User: The target is a zinc protease from Bacillaceae, possibly just one domain of it: MSRKQERNQEKPVFHSNRVSRKKETEQAHLCLGYEGLPVGHKDMYSLILLNNILGGSMSSRLFQDVREQRGLAYSVFSYHSSFQDTGMVTIYGGTGAKQLDVLFETIQETLATLKRDGITEKELKNSKEQMKGSLMLSLESTNSRMSRNGKNELLLGRHRSLDEIVEQIDKVSEAGVNEMANSIFSDQFSVSLISPDGVLPKNLA

The starting binder is a nanobody: QVQLVESGGGLVQVGGSLRLSCVVSGSSFNLNVMGWYRQAPGKRREMVADIPVDIFTRYAGSVKGRFTISRDNAKKTSYLQMNNVKPEDTGVYYCRLYQGLYYWGQGTQVTVSS

Folding the sequences together gives this model.
């Protein structure tokens, strides 16, 4: 088999590229992409909780370190995208163009601290409660009991799936989340930028 | 209950255009990320596009330049404009919302015929 066939027919490949686009805006828009997990991965709930603690809520580390304490960003968050063979964890930050380097450095400091010190027991507990609460609210947002009755066969399957999800969330340990953080947040990441001058952050390792 | 309802799927001729819509209900509309994914028969589910903020869009290489994702926060809607469609664009298209959890629509079929 030729090398061309291998590149075209192998599993999806994470690209750690650097892309920028110059655009006449007042803000710099930065996305960092790290390789994540495929759909159905056994450690997916560790990643979900990690993402929630990192950048999925107003109490997350990115929100606190970047927006709340330093005022560096109009918006900052993280999220995961899963595919059959791989995934991606994205960190987004929007900042004034002159603060792009400091934004990037602050994000990297937050990741480094997370990897070095790990999460706290309180963070894990709060994250689990937030995730389970969000699941319960989504099930109760239906306005009519009669509407739910018409969907009860799906709800029985959905209810069983919900119980399994809650159980999987409850099983996640601090060690599991910490191992996930060290695995995901490596030196292999992509950068996408839209900014007035298109100049990437200086300290891209 | 957060619900995502896709619409706009159907039969389209090669080289044609189709616009998919995804309406979100049951959520506070401080949305983080909306996206579109697709799954062809026997194939893996793939990201097609996402839009973490109004101005920042990302596309799979196979659709870049042909598809455009957009969002209308007032209507709680995400759009996928599909232009110059190809047979390989055939599949079930799913809308996704990330808001602390990942929410999926039920999917809408797009079939590209020659």
């Amino acid at each position: 088999m030729s090398r061309k066939q291998e590149r075209n027919q192998e599993k999806p490949v994470f690209h750690s590229n650097r892309v920028s686009r110059k655009k006449e805006t007042e803000q710099a828009h930065l996305c960092l992409g790290y390789e994540g997990l495929p759909v159905g991965h056994k450690d997916m709930y560790s990643l979900i909780l990690l993402n929630n603690i990192l950048g999925g809520s107003m109490s997350s580390r990115l929100f606190q370190d970047v927006r709340e304490q330093r005022g560096l960003a109009y918006s900052v968050f993280s999220y995961h995208s899963s595919f059959q063979d791989t995934g991606m964890v994205t960190i987004y930050g929007g900042t004034g163009a002159k603060q792009l380097d400091v934004l990037f450095e602050t994000i990297q400091e937050t990741l480094a601290t997370l990897k070095r010190d790990g999460i706290t027991e309180k963070e894990l507990k709060n994250s689990k409660e937030q995730m389970k609460g969000s699941l319960m609210l989504s099930l109760e947002s239906t306005n009519s009991r009669m509407s739910r009755n018409g969907k009860n066969e799906l709800l029985l399957g959905r209810h069983r799936s919900l119980d399994e999800i809650v159980e999987q969330i409850d099983k996640v340990s601090e060690a599991g989340v910490n191992e996930m953080a060290n695995s995901i947040f490596s030196d292999q990441f992509s950068v996408s930028l839209i900014s007035p001058d298109g100049v990437l952050p200086k300290n891209l390792a | 209950q957060v619900q995502l309802v896709e619409s706009g799927g159907g039969l389209v001729q090669v080289g044609g255009s189709l616009r998919l819509s995804c309406v979100v209900s049951g959520s506070s509309f401080n949305l983080n990320v909306m996206g579109w994914y697709r799954q062809a028969p026997g194939k893996r589910r793939e990201m097609v596009a996402d839009i973490p903020v109004d101005i920042f869009t990302r596309y799979a290489g196979s659709v870049k330049g042909r598809f455009t994702i957009s969002r209308d926060n007032a209507k709680k809607t995400s759009y996928l404009q599909m232009n110059n469609v190809k047979p390989e664009d055939t599949g079930v298209y799913y809308c996704r919302l990330y808001q602390g959890l990942y929410y999926w629509g039920q999917g809408t079929q797009v079939t590209v015929s020659s």

Where do they meet?

Advisor: On the target's sheet, around H29, C31, F77 through S81, Y92 and I194, and on neighbouring helices and loops. Numbering runs sequentially along each chain, without an antibody scheme. The structures and every rise or fall in binding are computed predictions, unconfirmed by measurement. Each candidate is compared with the reference, the best design so far, and its substitutions carry forward only if it replaces that reference.

User: The binder's L101, in CDR3, rests on the target's helical M131 and S134. If I introduce L101G, does predicted binding go down?

Advisor: No, it holds steady. Glycine only grazes those residues, so the leucine's packing seems to contribute little.

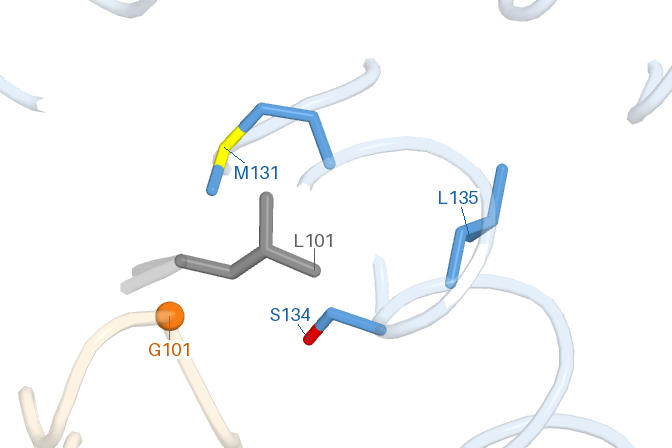
L101G beside the target's M131, S134 and L135, with the old side chain gray, the new one orange and target residues blue. These views use one predicted model apiece and draw its polar contacts as dashes; some don't hold up in repeat predictions, and the text doesn't count them.

User: V33, in CDR1, lies against the target's F77 and Y79. Is binding predicted to be lost with V33W?

Advisor: Yes, it declines sharply, and the nanobody has no reliable placement. Tryptophan is probably too bulky for the space beside those rings.

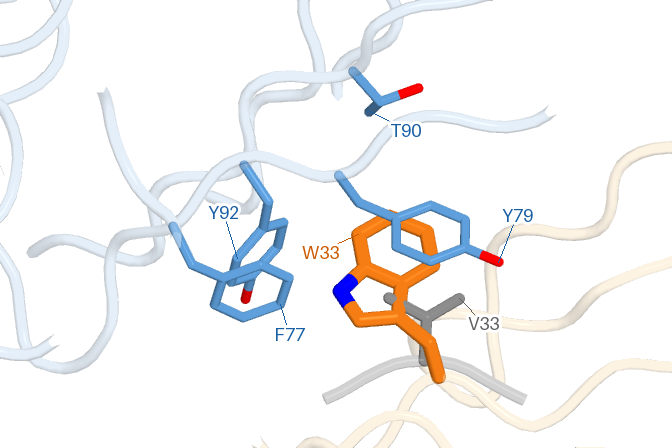
V33W with the target's F77, Y79, T90 and Y92.

User: F56, in CDR2, covers the target's H29, C31, S192 and I194. What's F56G likely to do to binding?

Advisor: Likely diminish it. Glycine keeps no stable contact and the binder shifts, bringing its I55 against the target's L193. The ring appears to anchor CDR2 on the sheet.

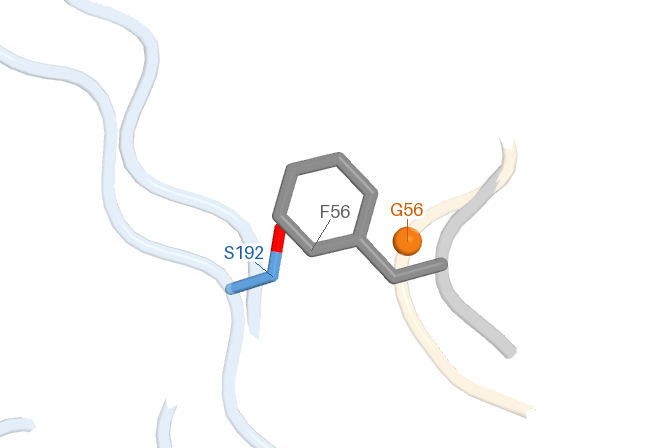
F56G near the target's S192, with the old binder overlaid on the new pose.

User: V53, also in CDR2, touches the target's Y92. So if I introduce V53A, does modelled binding go down?

Advisor: No, it stays about level. Alanine still reaches Y92, which may be why trimming the side chain costs nothing evident.

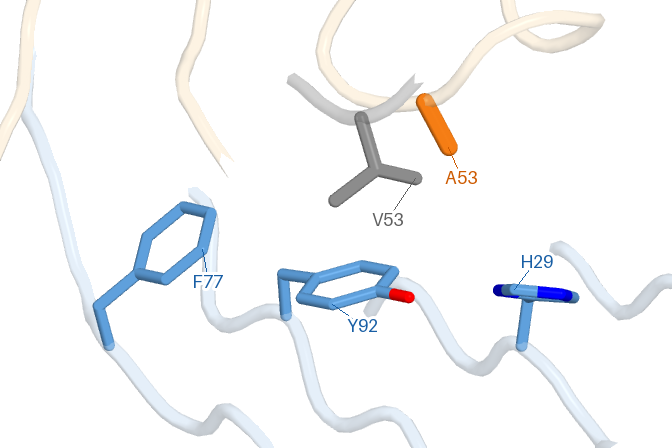
V53A with the target's H29, F77 and Y92.

User: R58, in CDR2, hydrogen-bonds to the target's Y79 and T90. Is predicted binding lost with R58N?

Advisor: No, it's gained, and this candidate becomes the reference. Asparagine merely brushes the target's Y79 and M88, while the backbone of the binder's L4 gains a hydrogen bond to the target's R145. Perhaps the arginine's bonds don't repay the cost of confining a long, charged side chain there.

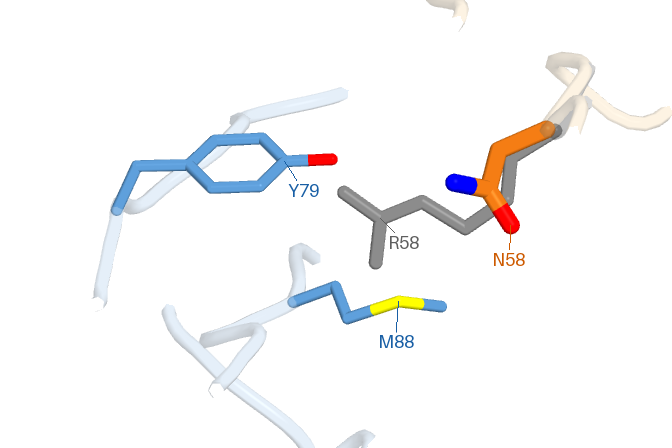
R58N near the target's Y79 and M88, with the old binder overlaid on the new pose.

User: Y98, in CDR3, now lies along the target's F77, S78 and Y79 and hydrogen-bonds to the S78 backbone. What's Y98Q likely to do?

Advisor: Likely weaken binding. Glutamine keeps that bond and the Y79 contact, but no longer packs against F77 or S78. The pose moves, making some new contacts while breaking others, including the bond from the binder's D50 to Y79. The hydrogen bond alone apparently can't replace the ring.

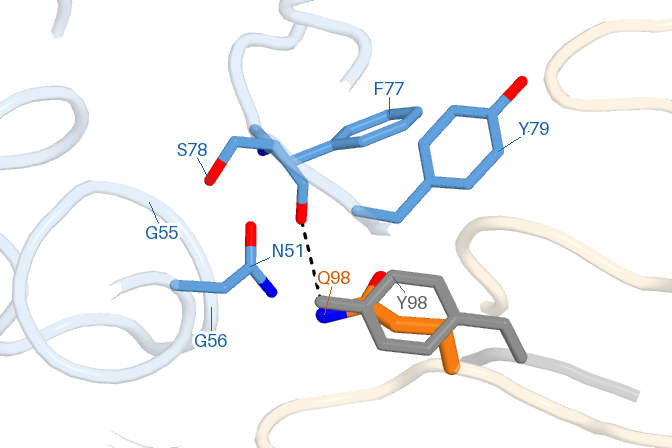
Y98Q with the target's N51, G55, G56 and F77 through Y79.

User: If I introduce Y98W at that same spot, does predicted binding go down?

Advisor: Yes, it drops. Tryptophan contacts the target's G56, F77 and Y79 but misses the S78 bond, and the binder's N32 leaves F77. Together with glutamine, this suggests the site favors both tyrosine's ring shape and its hydroxyl.

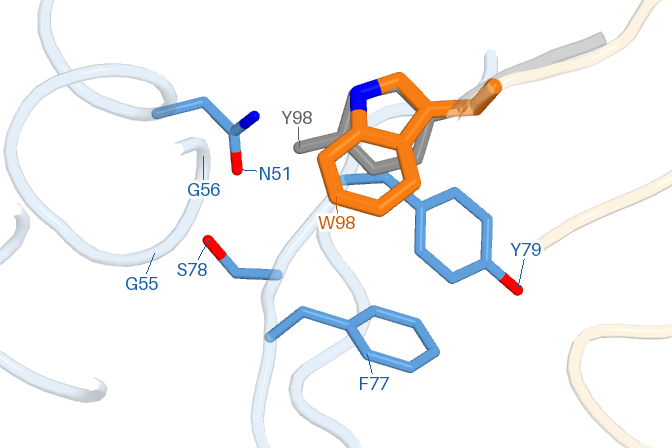
Y98W with the target's N51, G55, G56 and F77 through Y79.

User: The binder's F56 now spans the target's H29, C31, Y92 and S192 through I194, while L101 touches the target's S134. Is modelled binding lost with F56Y+L101I?

Advisor: Yes, it falls steeply. Tyrosine bonds to the S192 backbone but gives up H29, Y92 and L193; isoleucine stays on S134. The added hydroxyl may unseat the ring, though the two substitutions can't be judged separately.

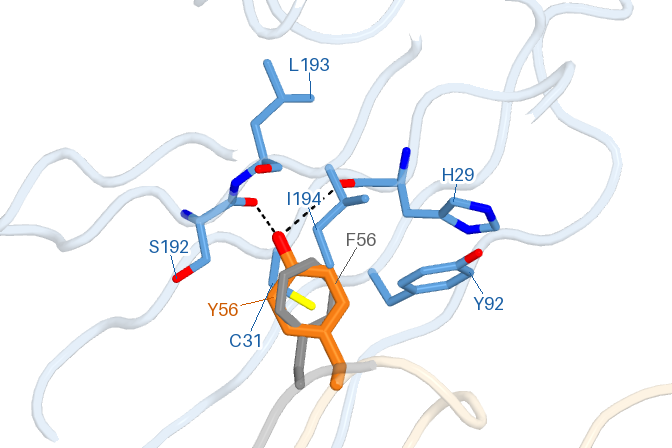
F56Y with the target's H29, C31, Y92 and S192 through I194.

User: P52, in CDR2, sits on the target's Y79. What's P52I likely to do to binding?

Advisor: Likely enhance it, so it joins R58N in the reference. Isoleucine reaches the target's F77 and Y92 as well as Y79, and the binder's F56 picks up the target's L30. A branched hydrophobic side chain seems to fill this aromatic cluster well, outweighing lost hydrogen bonds to the target's R145 and S81.

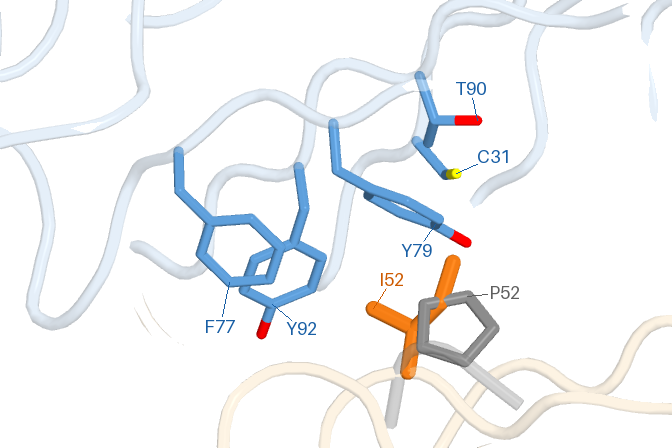
P52I with the target's C31, F77, Y79, T90 and Y92.

User: Next door, V53 now contacts the target's F77 and Y92. If I introduce V53L, does predicted binding go down?

Advisor: No, it goes up, giving a new reference. Leucine itself touches only Y92. Elsewhere, the binder's E46, L101 and Y102 gain contacts with the target's F83, Q130 and N51 respectively, while its I55 leaves I194. Since alanine was neutral earlier, the benefit may come from subtle reseating rather than size alone.

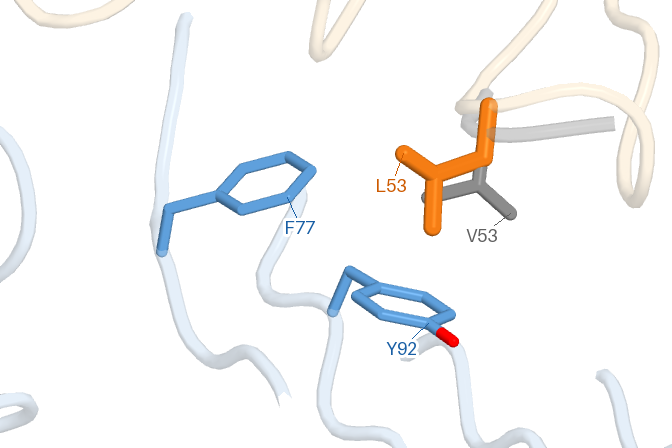
V53L with the target's F77 and Y92.

User: The binder's F56 lies on the target's H29 through C31, Y92, S192 and I194. Its Y98 packs against the target's S78 and Y79, bonding to the S78 backbone. Is binding predicted to be lost with F56L+Y98R?

Advisor: Yes, it declines heavily, and no dependable pose emerges. Removing two well-seated rings at once is a plausible cause, but their shares are unknown.

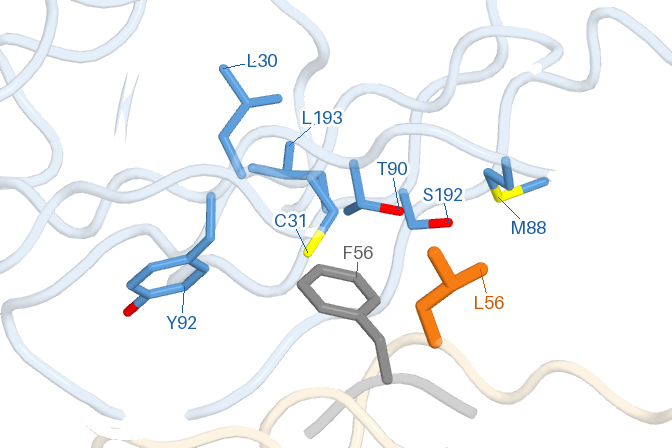
F56L with the target's L30, C31, M88, T90, Y92, S192 and L193.

User: D50, in CDR2, both presses against and hydrogen-bonds to the target's Y79. What's D50N likely to do?

Advisor: Likely diminish binding a great deal. Asparagine keeps the bond but not the packing, and the binder's framework loses contacts: E46 with the target's F83 and Q84, and M47 with its S81. The side chains are nearly the same size, so the negative charge may matter, perhaps by strengthening the bond to Y79.

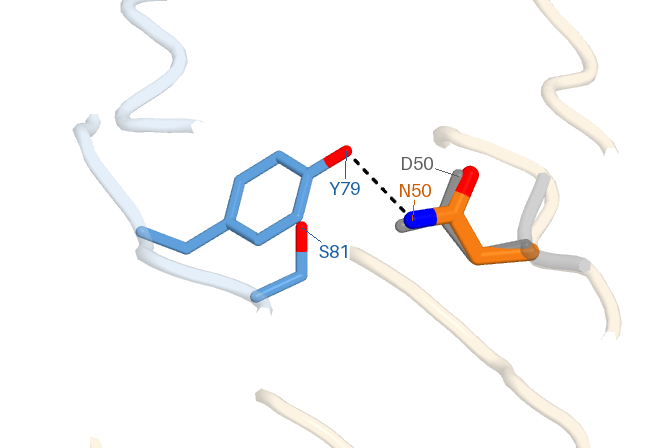
D50N with the target's Y79 and S81.

User: Back to Y98, on the target's S78 and Y79. If I introduce Y98D, does modelled binding go down?

Advisor: Yes, it drops. Aspartate hardly reaches Y79, and the binder's Y102 loses its contact there too. It is presumably too short and polar to stand in for tyrosine.

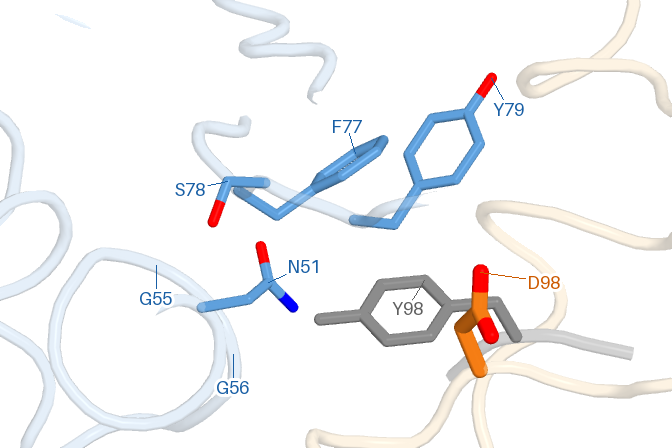
Y98D with the target's N51, G55, G56 and F77 through Y79.

User: And D50, bonded to the target's Y79: is predicted binding lost with D50E?

Advisor: No, it's preserved, though not improved, so aspartate stays. Glutamate keeps both interactions with Y79 and adds a bond to the target's S81. Set beside asparagine, this suggests charge matters more than length.

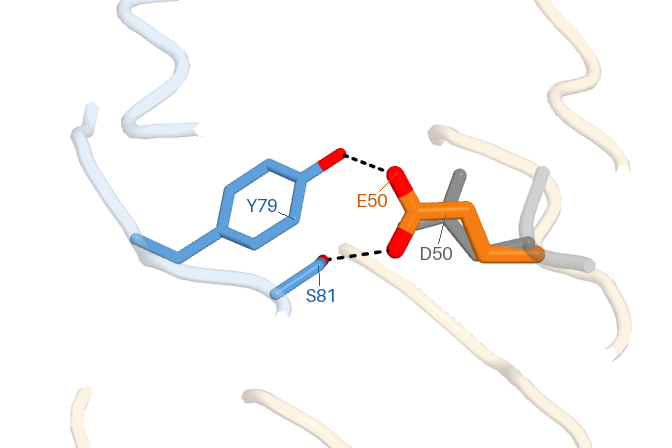
D50E with the target's Y79 and S81.

User: N32, in CDR1, touches the target's F77, and L101 rests on the target's Q130, M131 and S134. What's N32Y+L101N likely to do to binding?

Advisor: Likely nothing much. Tyrosine stays on F77. Asparagine keeps only S134, adding a hydrogen bond to it, and the binder's Y102 loses its bond to the target's N51. Both positions look tolerant, although opposing effects could be cancelling.

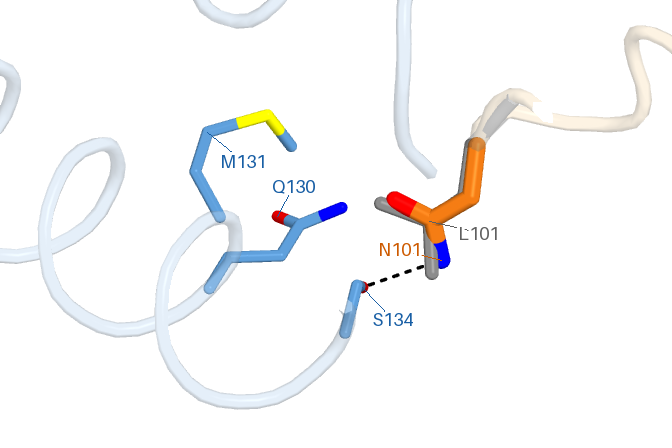
L101N with the target's Q130, M131 and S134.

User: G100, in CDR3, just skims the target's N52 and G56. If I introduce G100R, does predicted binding go down?

Advisor: Yes, it weakens. Arginine reaches the target's M58, but the binder's E46 comes off the target's F83. The loop may need glycine's small size or backbone freedom.

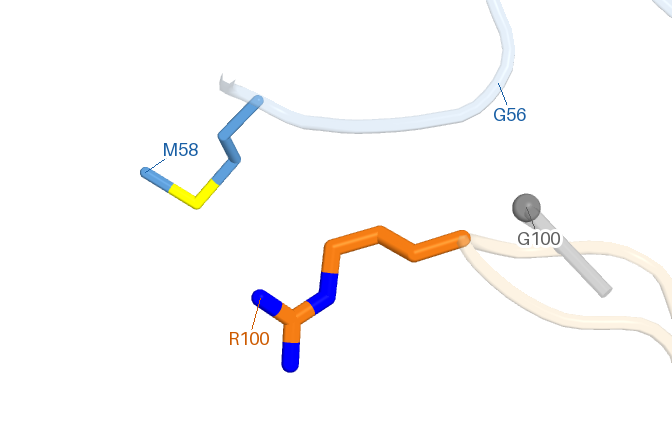
G100R with the target's G56 and M58.

User: The binder's N32 is against the target's F77, and I55, in CDR2, against its H29. Is modelled binding lost with N32K+I55L?

Advisor: No, it's gained, and both enter the reference. Lysine remains on F77, while leucine keeps H29 and adds the target's I194; the binder's F56 lets go of the target's L30. The extra hydrophobic contact could explain the gain, but neither substitution appears alone, so neither can take the credit.

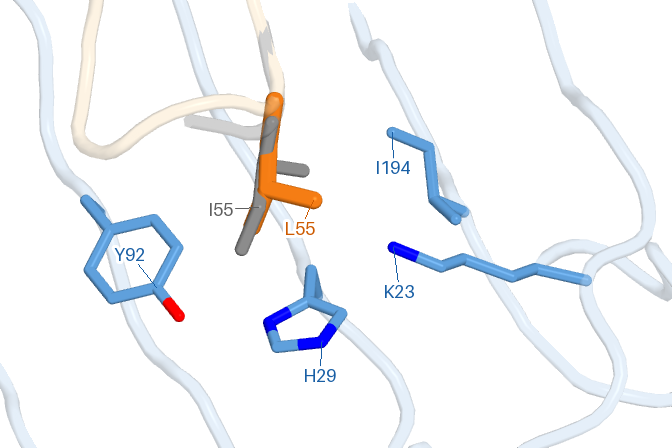
I55L with the target's K23, H29, Y92 and I194.

User: Returning to G100, which only brushes the target's N52 and G56, what's G100A likely to do?

Advisor: Likely diminish binding. Alanine makes no lasting contact. The binder's R96 loses its bond to the target's H80 backbone, and Y98 loses its bond to the G55 backbone and its contact with F77. With even a methyl group unfavorable, glycine probably allows a CDR3 shape that positions its neighbours.

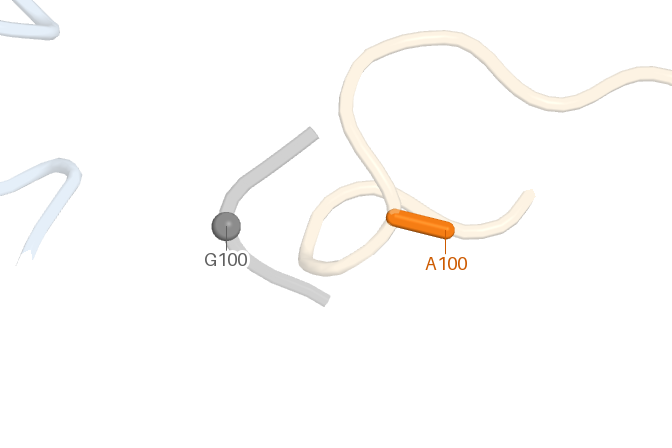
G100A, with the old binder overlaid on the new pose and no target residue near enough to draw.

User: Which design comes out best overall?

Advisor: The one carrying N32K+P52I+V53L+I55L+R58N. It is predicted to bind far better than the start, with a confidently modelled interface: QVQLVESGGGLVQVGGSLRLSCVVSGSSFNLKVMGWYRQAPGKRREMVADIILDLFTNYAGSVKGRFTISRDNAKKTSYLQMNNVKPEDTGVYYCRLYQGLYYWGQGTQVTVSS

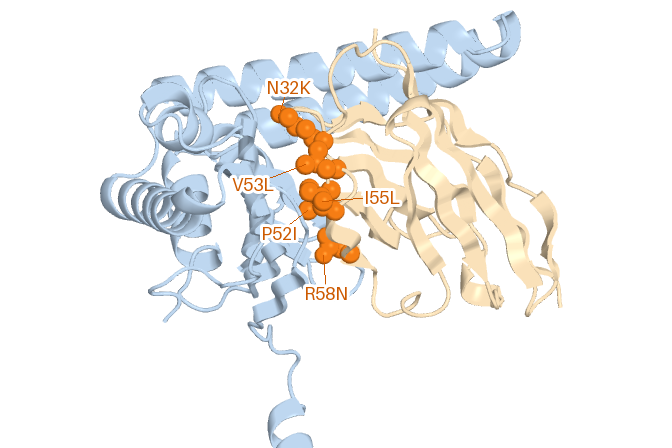
The final complex, with the target pale blue, the binder pale orange and the side chains that differ from the start as orange spheres.

User: So what does this target want from a binder?

Advisor: The predictions favor close hydrophobic packing on its sheet. Against the target's F77, Y79 and Y92, that means a compact valine at binder position 33, isoleucine at 52 and leucine at 53. Phenylalanine at 56 covers the target's H29, C31 and S192 through I194. Beside it is leucine at 55, whose predicted benefit is seen only together with lysine at 32.

Among polar interactions, they favor an acidic residue at binder position 50 facing the target's Y79, and tyrosine at 98, which both packs and bonds to the target's backbone. Glycine is preferred at 100, and asparagine over arginine at 58. The binder's R96 and Y102 hold the target's H80, and framework residues contact its S81 through Q84, though no substitution probes those contacts directly. Binder position 101 looks permissive.

They disfavor tryptophan at 33, removing the ring at 56, neutralizing 50, replacing tyrosine at 98 and adding a side chain at 100. An extra hydrogen bond alone doesn't reliably improve predicted binding on this surface.